Researcher: The target is a type III secretion system chaperone from Succinivibrio, possibly just one domain of it: MDIHSIIKEFCERYSIEGVSPETDGSTFFRVDEQEVGILKSPTDESITIIAEFGEPPEKESSKFAELLLKANFLFLSTEGGTLSQNPGNNKYVFMLPLRLEGLDTDGFVQKLDRFLVKLEEYQILLKEYNPKAASSDNDSVSSQSSLSAFSQMI

The starting design is an 80-residue minibinder: SPPPRRLSAPGDDPDSDSGVLRRTSKLAMQLRGADAEEFESVFQRFAQVVRRANGLGNPDAEETLRVIRRLLLLQLRRRQ

Predicted complex (target, then binder):
Amino acid sequence: MDIHSIIKEFCERYSIEGVSPETDGSTFFRVDEQEVGILKSPTDESITIIAEFGEPPEKESSKFAELLLKANFLFLSTEGGTLSQNPGNNKYVFMLPLRLEGLDTDGFVQKLDRFLVKLEEYQILLKEYNPKAASSDNDSVSSQSSLSAFSQMI
Amino acid sequence: SPPPRRLSAPGDDPDSDSGVLRRTSKLAMQLRGADAEEFESVFQRFAQVVRRANGLGNPDAEETLRVIRRLLLLQLRRRQ
């Protein structure tokens, strides 16, 4: 199926109104209060599911960004997606590419569900990250806790 | 099994964080497909969104844009 047909069926299945692919083939919608984007690649061979999962912490944000970079290693904790930072607003982003070959609406919904599960895990990881509390109380525990949280989420 | 999820239309405020995500994502994807003739036009539109969202003259935003531009230009040269 092509992405326009998949998005049409998806919207009909879930009674989503006011959502349709734009001229450039992109589609945006909300799941609860979470904005999700679907972007078609320039060659039309794939799509990318994208969402933001939070703001950099006020302190130690470089250290957290490094942890995210390590989590990207060989897709170890991303199930084929990537963790990054939107240069426009500096928010942390999770993205998942999907090939369109062989993709249907059921496959898309299944992948979207996995995407949202991972997104929530990254939201929780960010919320639990507190290098200030770790520095004042358990600096070594904060480092271990951050690494352990990544491992436990995998 | 996950709880039921509410699905709805996107927010319509272009200056919200989700509005910035939409505009940066669209321009970034267009930039990935840009050829040598259109590259500078598309990049400047992408840069305008980044600059507006981060504040004009923000040095971290300018560094980010310079690095991204350099990497994209290297990619364009390899395609030629």

How does it sit?

Modeller: All the structures and binding outcomes here come from computation, not measurement. The binder's opening loop runs along a target strand, with R6 and S8 making backbone hydrogen bonds to target D32 and R30, and L7 resting against target F10, Y14, I16 and V31. Helix 1 crosses the target's sheet, placing L21 on target I50 and E52, with salt bridges nearby. Helix 2 meets the target loop from P87 to N89.

Researcher: What happens with R6Y and D17N?

Modeller: The prediction is essentially unchanged, so the starting design stays. Binder position 6 holds target D32 through its backbone, which tyrosine does too. In helix 1, N17 still touches target K91, giving up the salt bridge but also the like charge near target E55. Those effects may cancel.

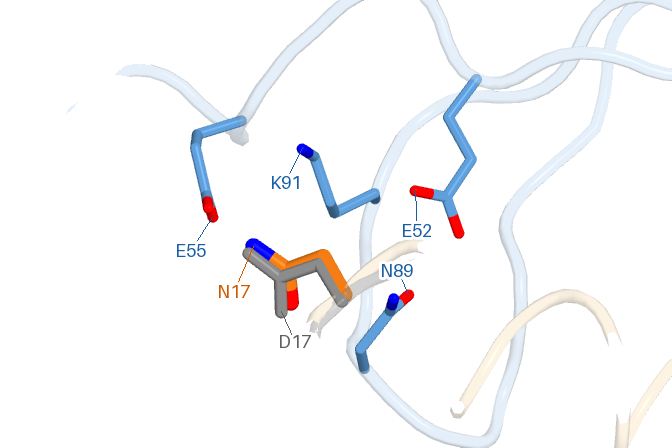
D17N near target E52, E55, N89 and K91, with the old side chain gray, the new one orange and target residues blue. Throughout, dashed lines are the polar contacts of just the one model drawn; the discussion ignores those that don't recur across predictions.

Researcher: And S8N with K26H?

Modeller: That is a predicted loss. N8 keeps the loop's backbone bond to target R30. In helix 1, H26 trades lysine's salt bridge with target E22 for a hydrogen bond and packing with target D24, and binder M29 leaves target P42. A mostly neutral histidine may suit this acidic patch less well, though either mutation could be responsible.

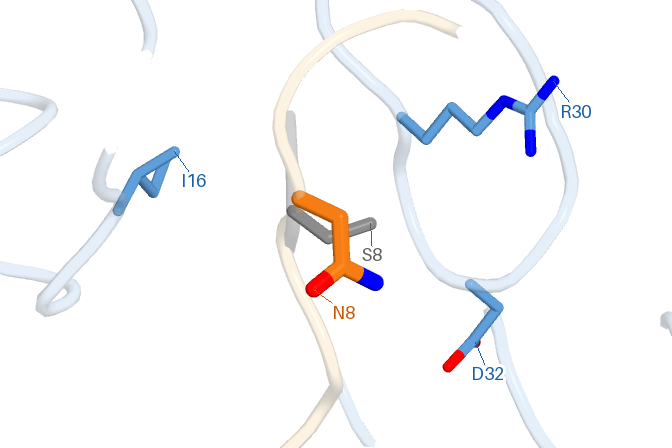
S8N with target I16, R30 and D32.

Researcher: How about R6K and S25I?

Modeller: The pair scores far below the starting design, with no reliable bound arrangement. R6 bonds through its backbone, which lysine should preserve. S25 sits against target L39, so I suspect a bulkier, branched isoleucine crowds helix 1 off the sheet, but there are no dependable new contacts to check.

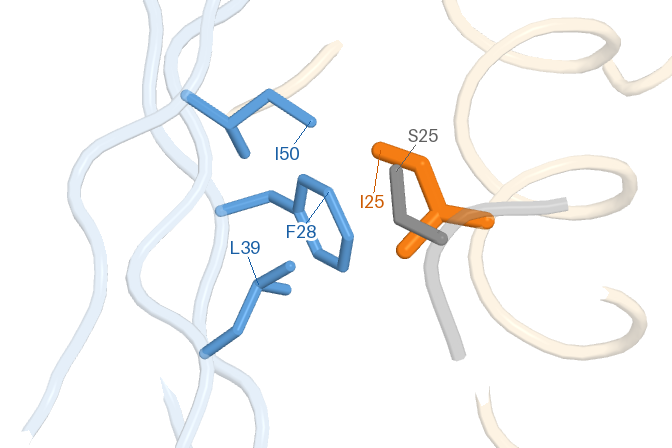
S25I with target F28, L39 and I50.

Researcher: What do L21N and T24S do in helix 1?

Modeller: They bring a large predicted loss, and the binder's placement becomes uncertain. L21 covers target I50 and E52, while T24 hydrogen-bonds to target N86. Serine keeps a hydroxyl, whereas asparagine puts a polar amide where leucine offers a greasy surface, making L21N the likelier cause.

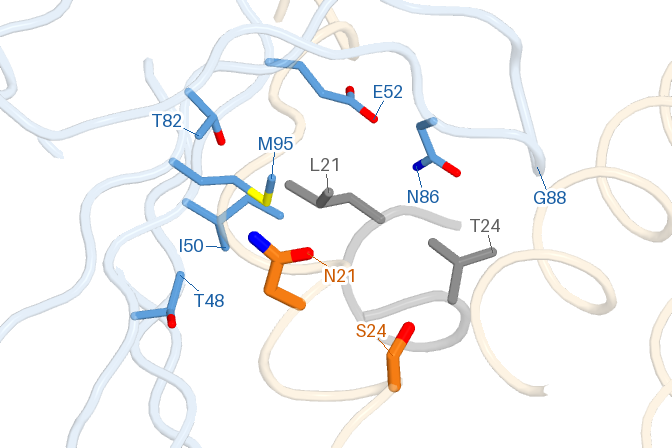
L21N and T24S, laid onto the earlier design's pose, with target T48, I50, E52, N86 and G88.

Researcher: Suppose the mutations are R5Y and I68Y.

Modeller: The design comes out level in the prediction. Y5, in the loop, keeps arginine's packing on target V31 and L116 and adds a hydrogen bond to target D113. In helix 3, Y68 leans on target P87, which isoleucine only grazes. The added contacts bring no clear benefit, and neither mutation is kept.

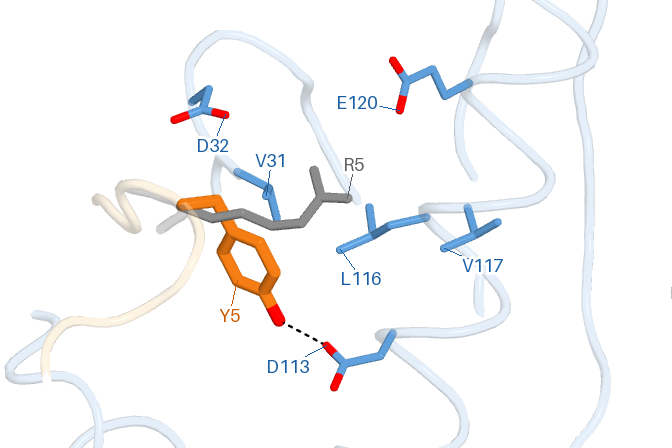
R5Y with target V31, D32, D113 and L116.

Researcher: What about S8G with K26Q?

Modeller: There is no real predicted change. Even glycine keeps the backbone bond to target R30. Q26 replaces the salt bridge with hydrogen bonds to target E22 and S26, and touches target D24. A flexible polar side chain apparently can stand in for lysine here.

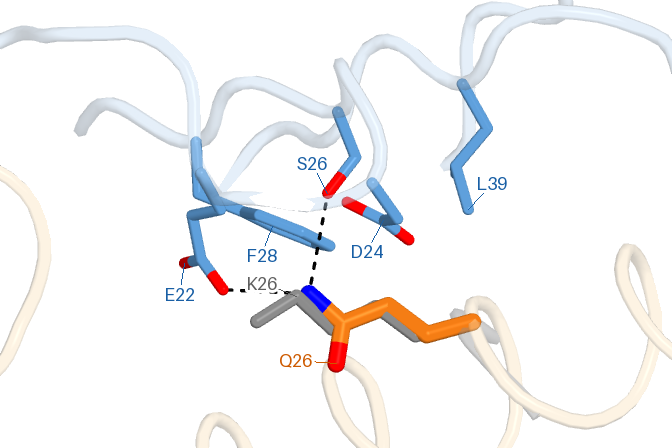
K26Q with target E22, D24, S26 and F28.

Researcher: And D17E together with L21Q?

Modeller: This step is computed to be unfavorable, and no trustworthy pose emerges. Glutamate keeps the charge that pairs with target K91, though its longer reach might bring it nearer target E55. Glutamine again puts a polar group over target I50, which echoes L21N without proving the cause.

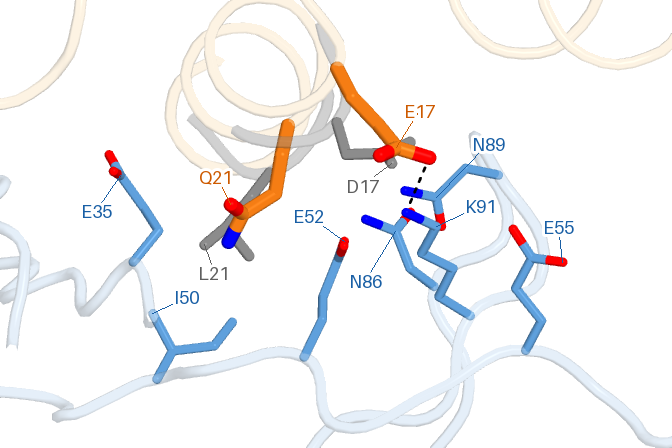
D17E and L21Q with target I50, E52, E55 and K91.

Researcher: How do R6H and G11Y fare in the loop?

Modeller: They score about even with the starting design, which stays. H6 preserves the backbone bonds to target D32. Where glycine hardly reaches target R30 and E35, Y11 packs on R30 and hydrogen-bonds to it and to target E33. The contacts don't explain why that earns nothing.

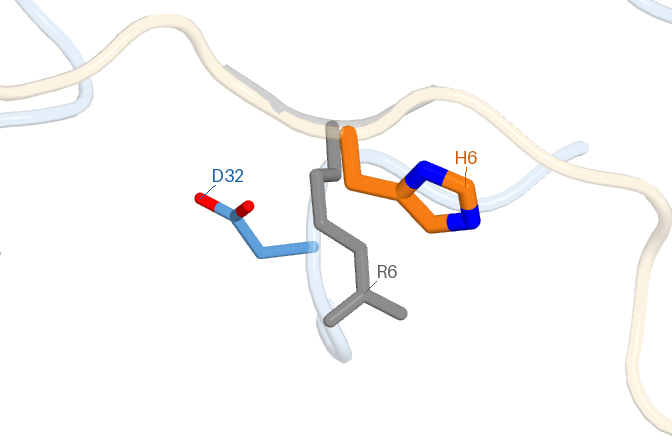
R6H beside target D32.

Researcher: What about A53S and N54Q in helix 2?

Modeller: That is a predicted gain, and both are carried forward. Alanine only rests on target G88, while serine hydrogen-bonds to its backbone. Q54 keeps asparagine's bonds to the target P87 backbone and N90, and packs on G88 instead of bonding to it. Exposed loop backbone plausibly welcomes these polar partners, though the credit can't be divided.

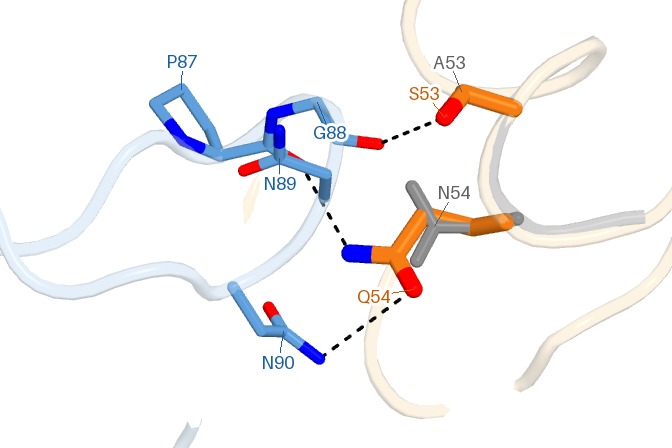
A53S and N54Q with target P87, G88, N89 and N90.

Researcher: On that design, what do D17Y and K26H do?

Modeller: They come out behind in the prediction. Y17 gives up the salt bridge to target K91 and finds no stable partner. K26 here pairs with target E22 and D24 and lies on target F28, while histidine retains contact only with D24. K26H now appears in two losses, though never alone.

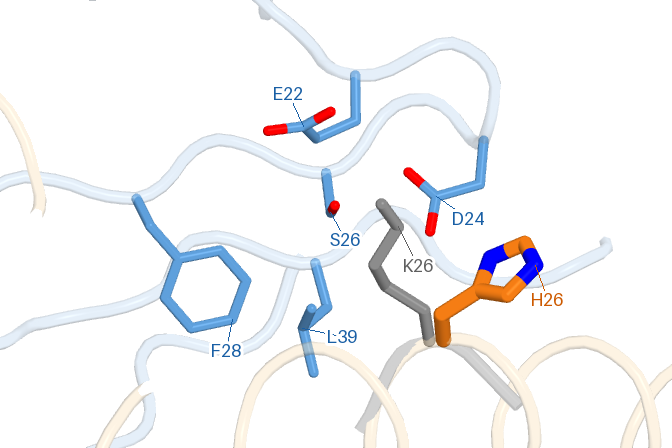
K26H with target E22, D24, S26 and F28.

Researcher: And A9P with L21F?

Modeller: This step scores above the best design so far and replaces it. Leucine reaches target I50 and E52, while phenylalanine also spreads over target F28, E35 and A51, as a flat ring can on a sheet. P9 adds target V19 to alanine's contact with G18 and may stiffen the binder's loop. Either could contribute.

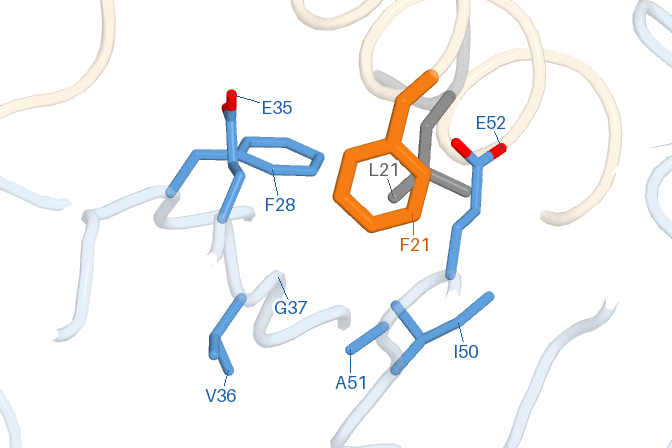
L21F with target F28, E35, I50, A51 and E52.

Researcher: What follows from F21H and S53R?

Modeller: A predicted loss. H21 hydrogen-bonds to target E52 and still touches I50, but lets go of target F28, E35 and A51. R53 lies against target G88 and N89 without serine's backbone bond. The smaller, more polar ring probably covers the sheet less well, although both sites give something up.

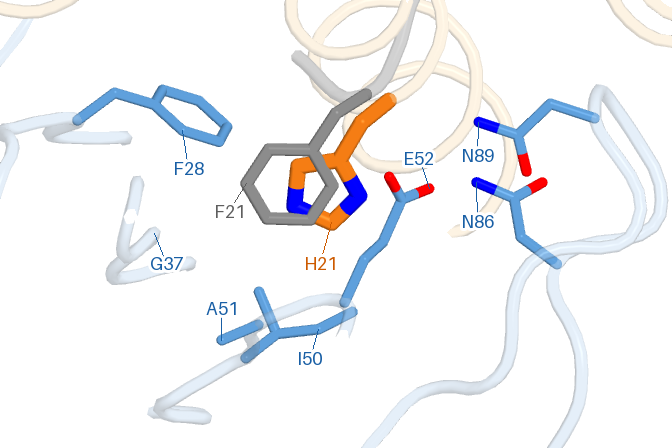
F21H with target F28, I50, A51 and E52.

Researcher: How about T24I and S53N?

Modeller: The prediction hardly moves, so neither is kept. I24 loses threonine's hydrogen bond to target N86, N53 loses serine's bond to target G88, and both merely brush the target. Neither bond seems essential, which cautions against crediting S53 for the earlier gain.

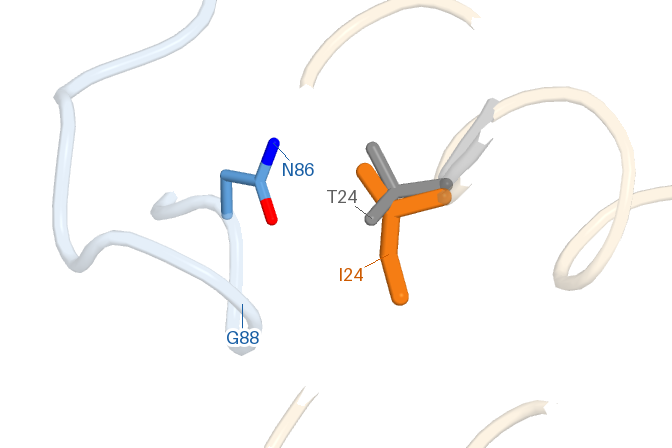
T24I with target N86 and G88.

Researcher: And D17L with R22N?

Modeller: Together they are computed to be unfavorable. L17 touches target K91 but cannot pair with its charge. N22 stays on target F28, losing arginine's packing and salt bridge with target E35. Either the lost charge pairs or the reduced coverage under helix 1 could account for it.

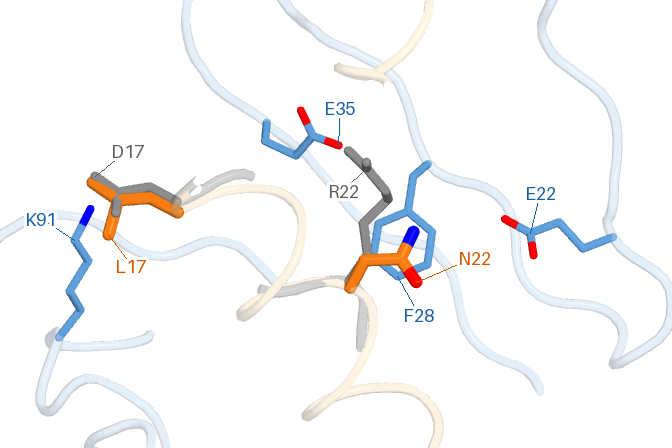
R22N and D17L with target E22, F28, E35 and K91.

Researcher: What do R5Y and L7M do in the loop?

Modeller: They leave the prediction about where it is. R5 in this design forms a salt bridge with target D32; tyrosine stays on target V31, touches L116 and bonds to D113 instead. M7 meets the same target F10, I16 and V31 as leucine, a like-for-like hydrophobic exchange.

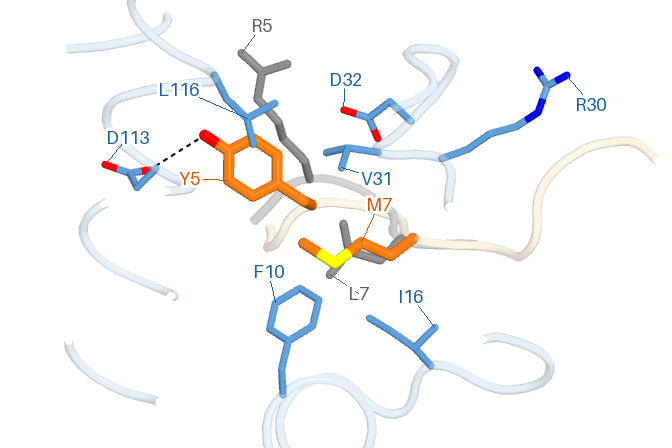
R5Y and L7M with target F10, I16, V31, D32, D113 and L116.

Researcher: And R5K with S8Q?

Modeller: The result is a predicted tie with the best design so far, which stays. Lysine retains arginine's contact with target V31 and salt bridge to D32, and also touches M153 near the target's end. Q8 keeps the backbone bond to target R30 and adds packing there, without evident benefit.

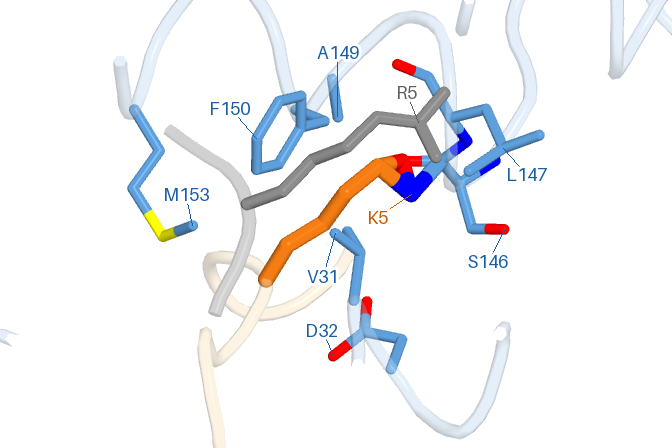
R5K with target V31, D32, F150 and M153.

Researcher: What about R6Y and F21V?

Modeller: This comes out far behind in the prediction. Y6 keeps the backbone bonds to target D32, as in its earlier neutral pairing, which points toward F21V. Valine touches only target E52, leaving F28, E35, I50 and A51 without the ring's cover. Being hydrophobic is apparently not enough without reach.

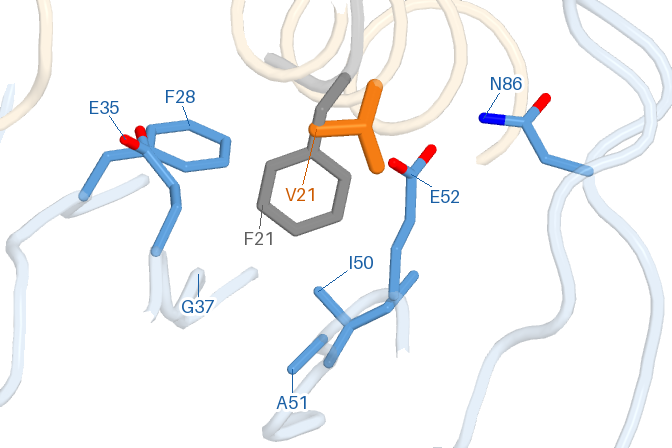
F21V with target F28, E35, I50, A51 and E52.

Researcher: How do L7Y and R22F fare?

Modeller: They are computed to be favorable, and both are kept. Y7 holds leucine's contacts with target F10, I16 and V31 and extends to Y14 and F29, plausibly filling this aromatic pocket better. F22 packs on target F28 and E35 without arginine's salt bridge, so that bridge looks dispensable when a large side chain remains. Binder R5 also shifts to pair with target D113. The mutations' separate shares are unknown.

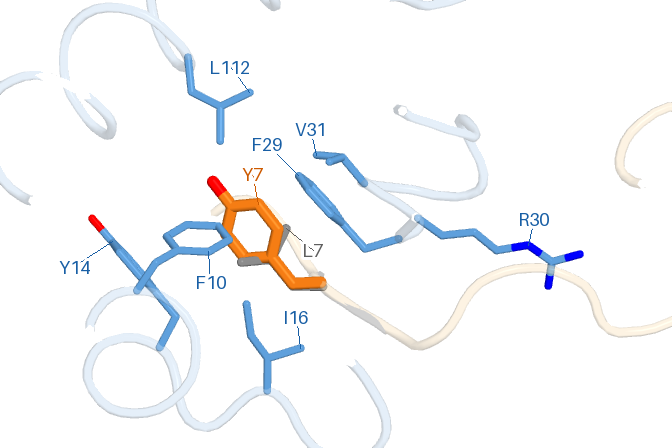
L7Y with target F10, Y14, I16, F29 and V31.

Researcher: And R5H with F21Y?

Modeller: That scores far below the best design so far. H5 stays on target V31 and L116 but exchanges salt bridges with D113 and E120 for a hydrogen bond to D32. Y21 keeps most of phenylalanine's packing, loses target A51, and bonds to the backbone of target G37 and I50. Burying its hydroxyl may cost more than those bonds repay, though the lost salt bridges could matter too.

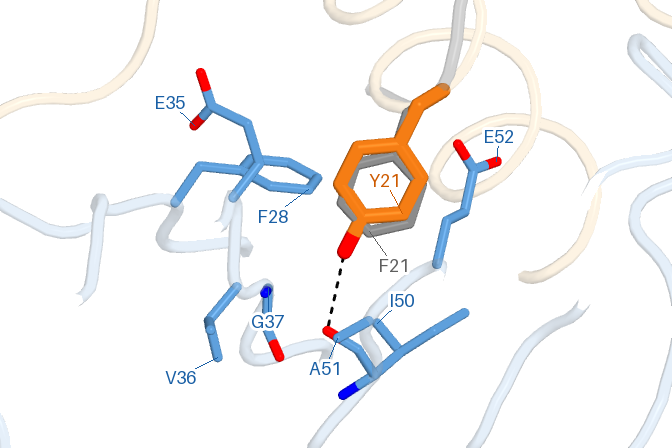
F21Y with target F28, E35, G37, I50, A51 and E52.

Researcher: Which design is best overall?

Modeller: The one carrying L7Y, A9P, L21F, R22F, A53S and N54Q. It scores far above the start in the prediction, with a confidently modelled interface: SPPPRRYSPPGDDPDSDSGVFFRTSKLAMQLRGADAEEFESVFQRFAQVVRRSQGLGNPDAEETLRVIRRLLLLQLRRRQ

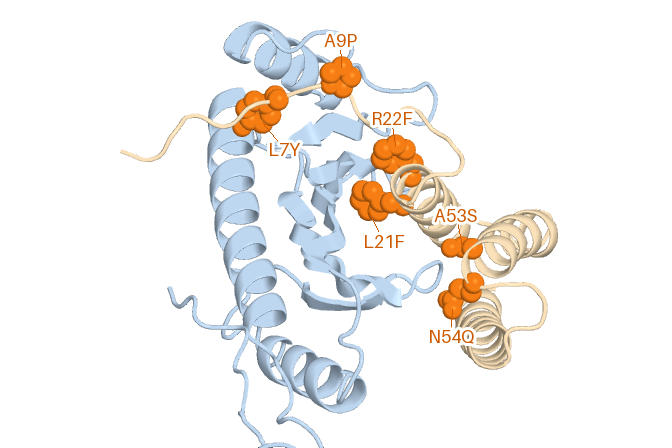
The whole final complex, with the target pale blue, the binder pale orange and side chains that differ from the start as orange spheres.

Researcher: So what does this target want from a binder?

Modeller: The predictions favor large, mostly nonpolar side chains at two sites, bearing in mind that every mutation comes paired. One is binder position 21, with phenylalanine over target F28, I50 and A51, and F22 alongside. The other is position 7, with tyrosine among target F10, Y14, I16, F29 and V31.

Loop positions 6 and 8 contribute backbone bonds to target D32 and R30 and accept varied side chains, while proline fits at 9. Around the edges, the predictions favor arginine at 5 near target D113 and E120, aspartate or asparagine at 17, lysine or glutamine at 26, and serine and glutamine at 53 and 54 against the target's P87 and G88.

The clearest thing to avoid is a small or polar side chain at 21, even tyrosine. Isoleucine at 25, histidine at 26 and large hydrophobic residues at 17 also accompany predicted losses, with less certain blame.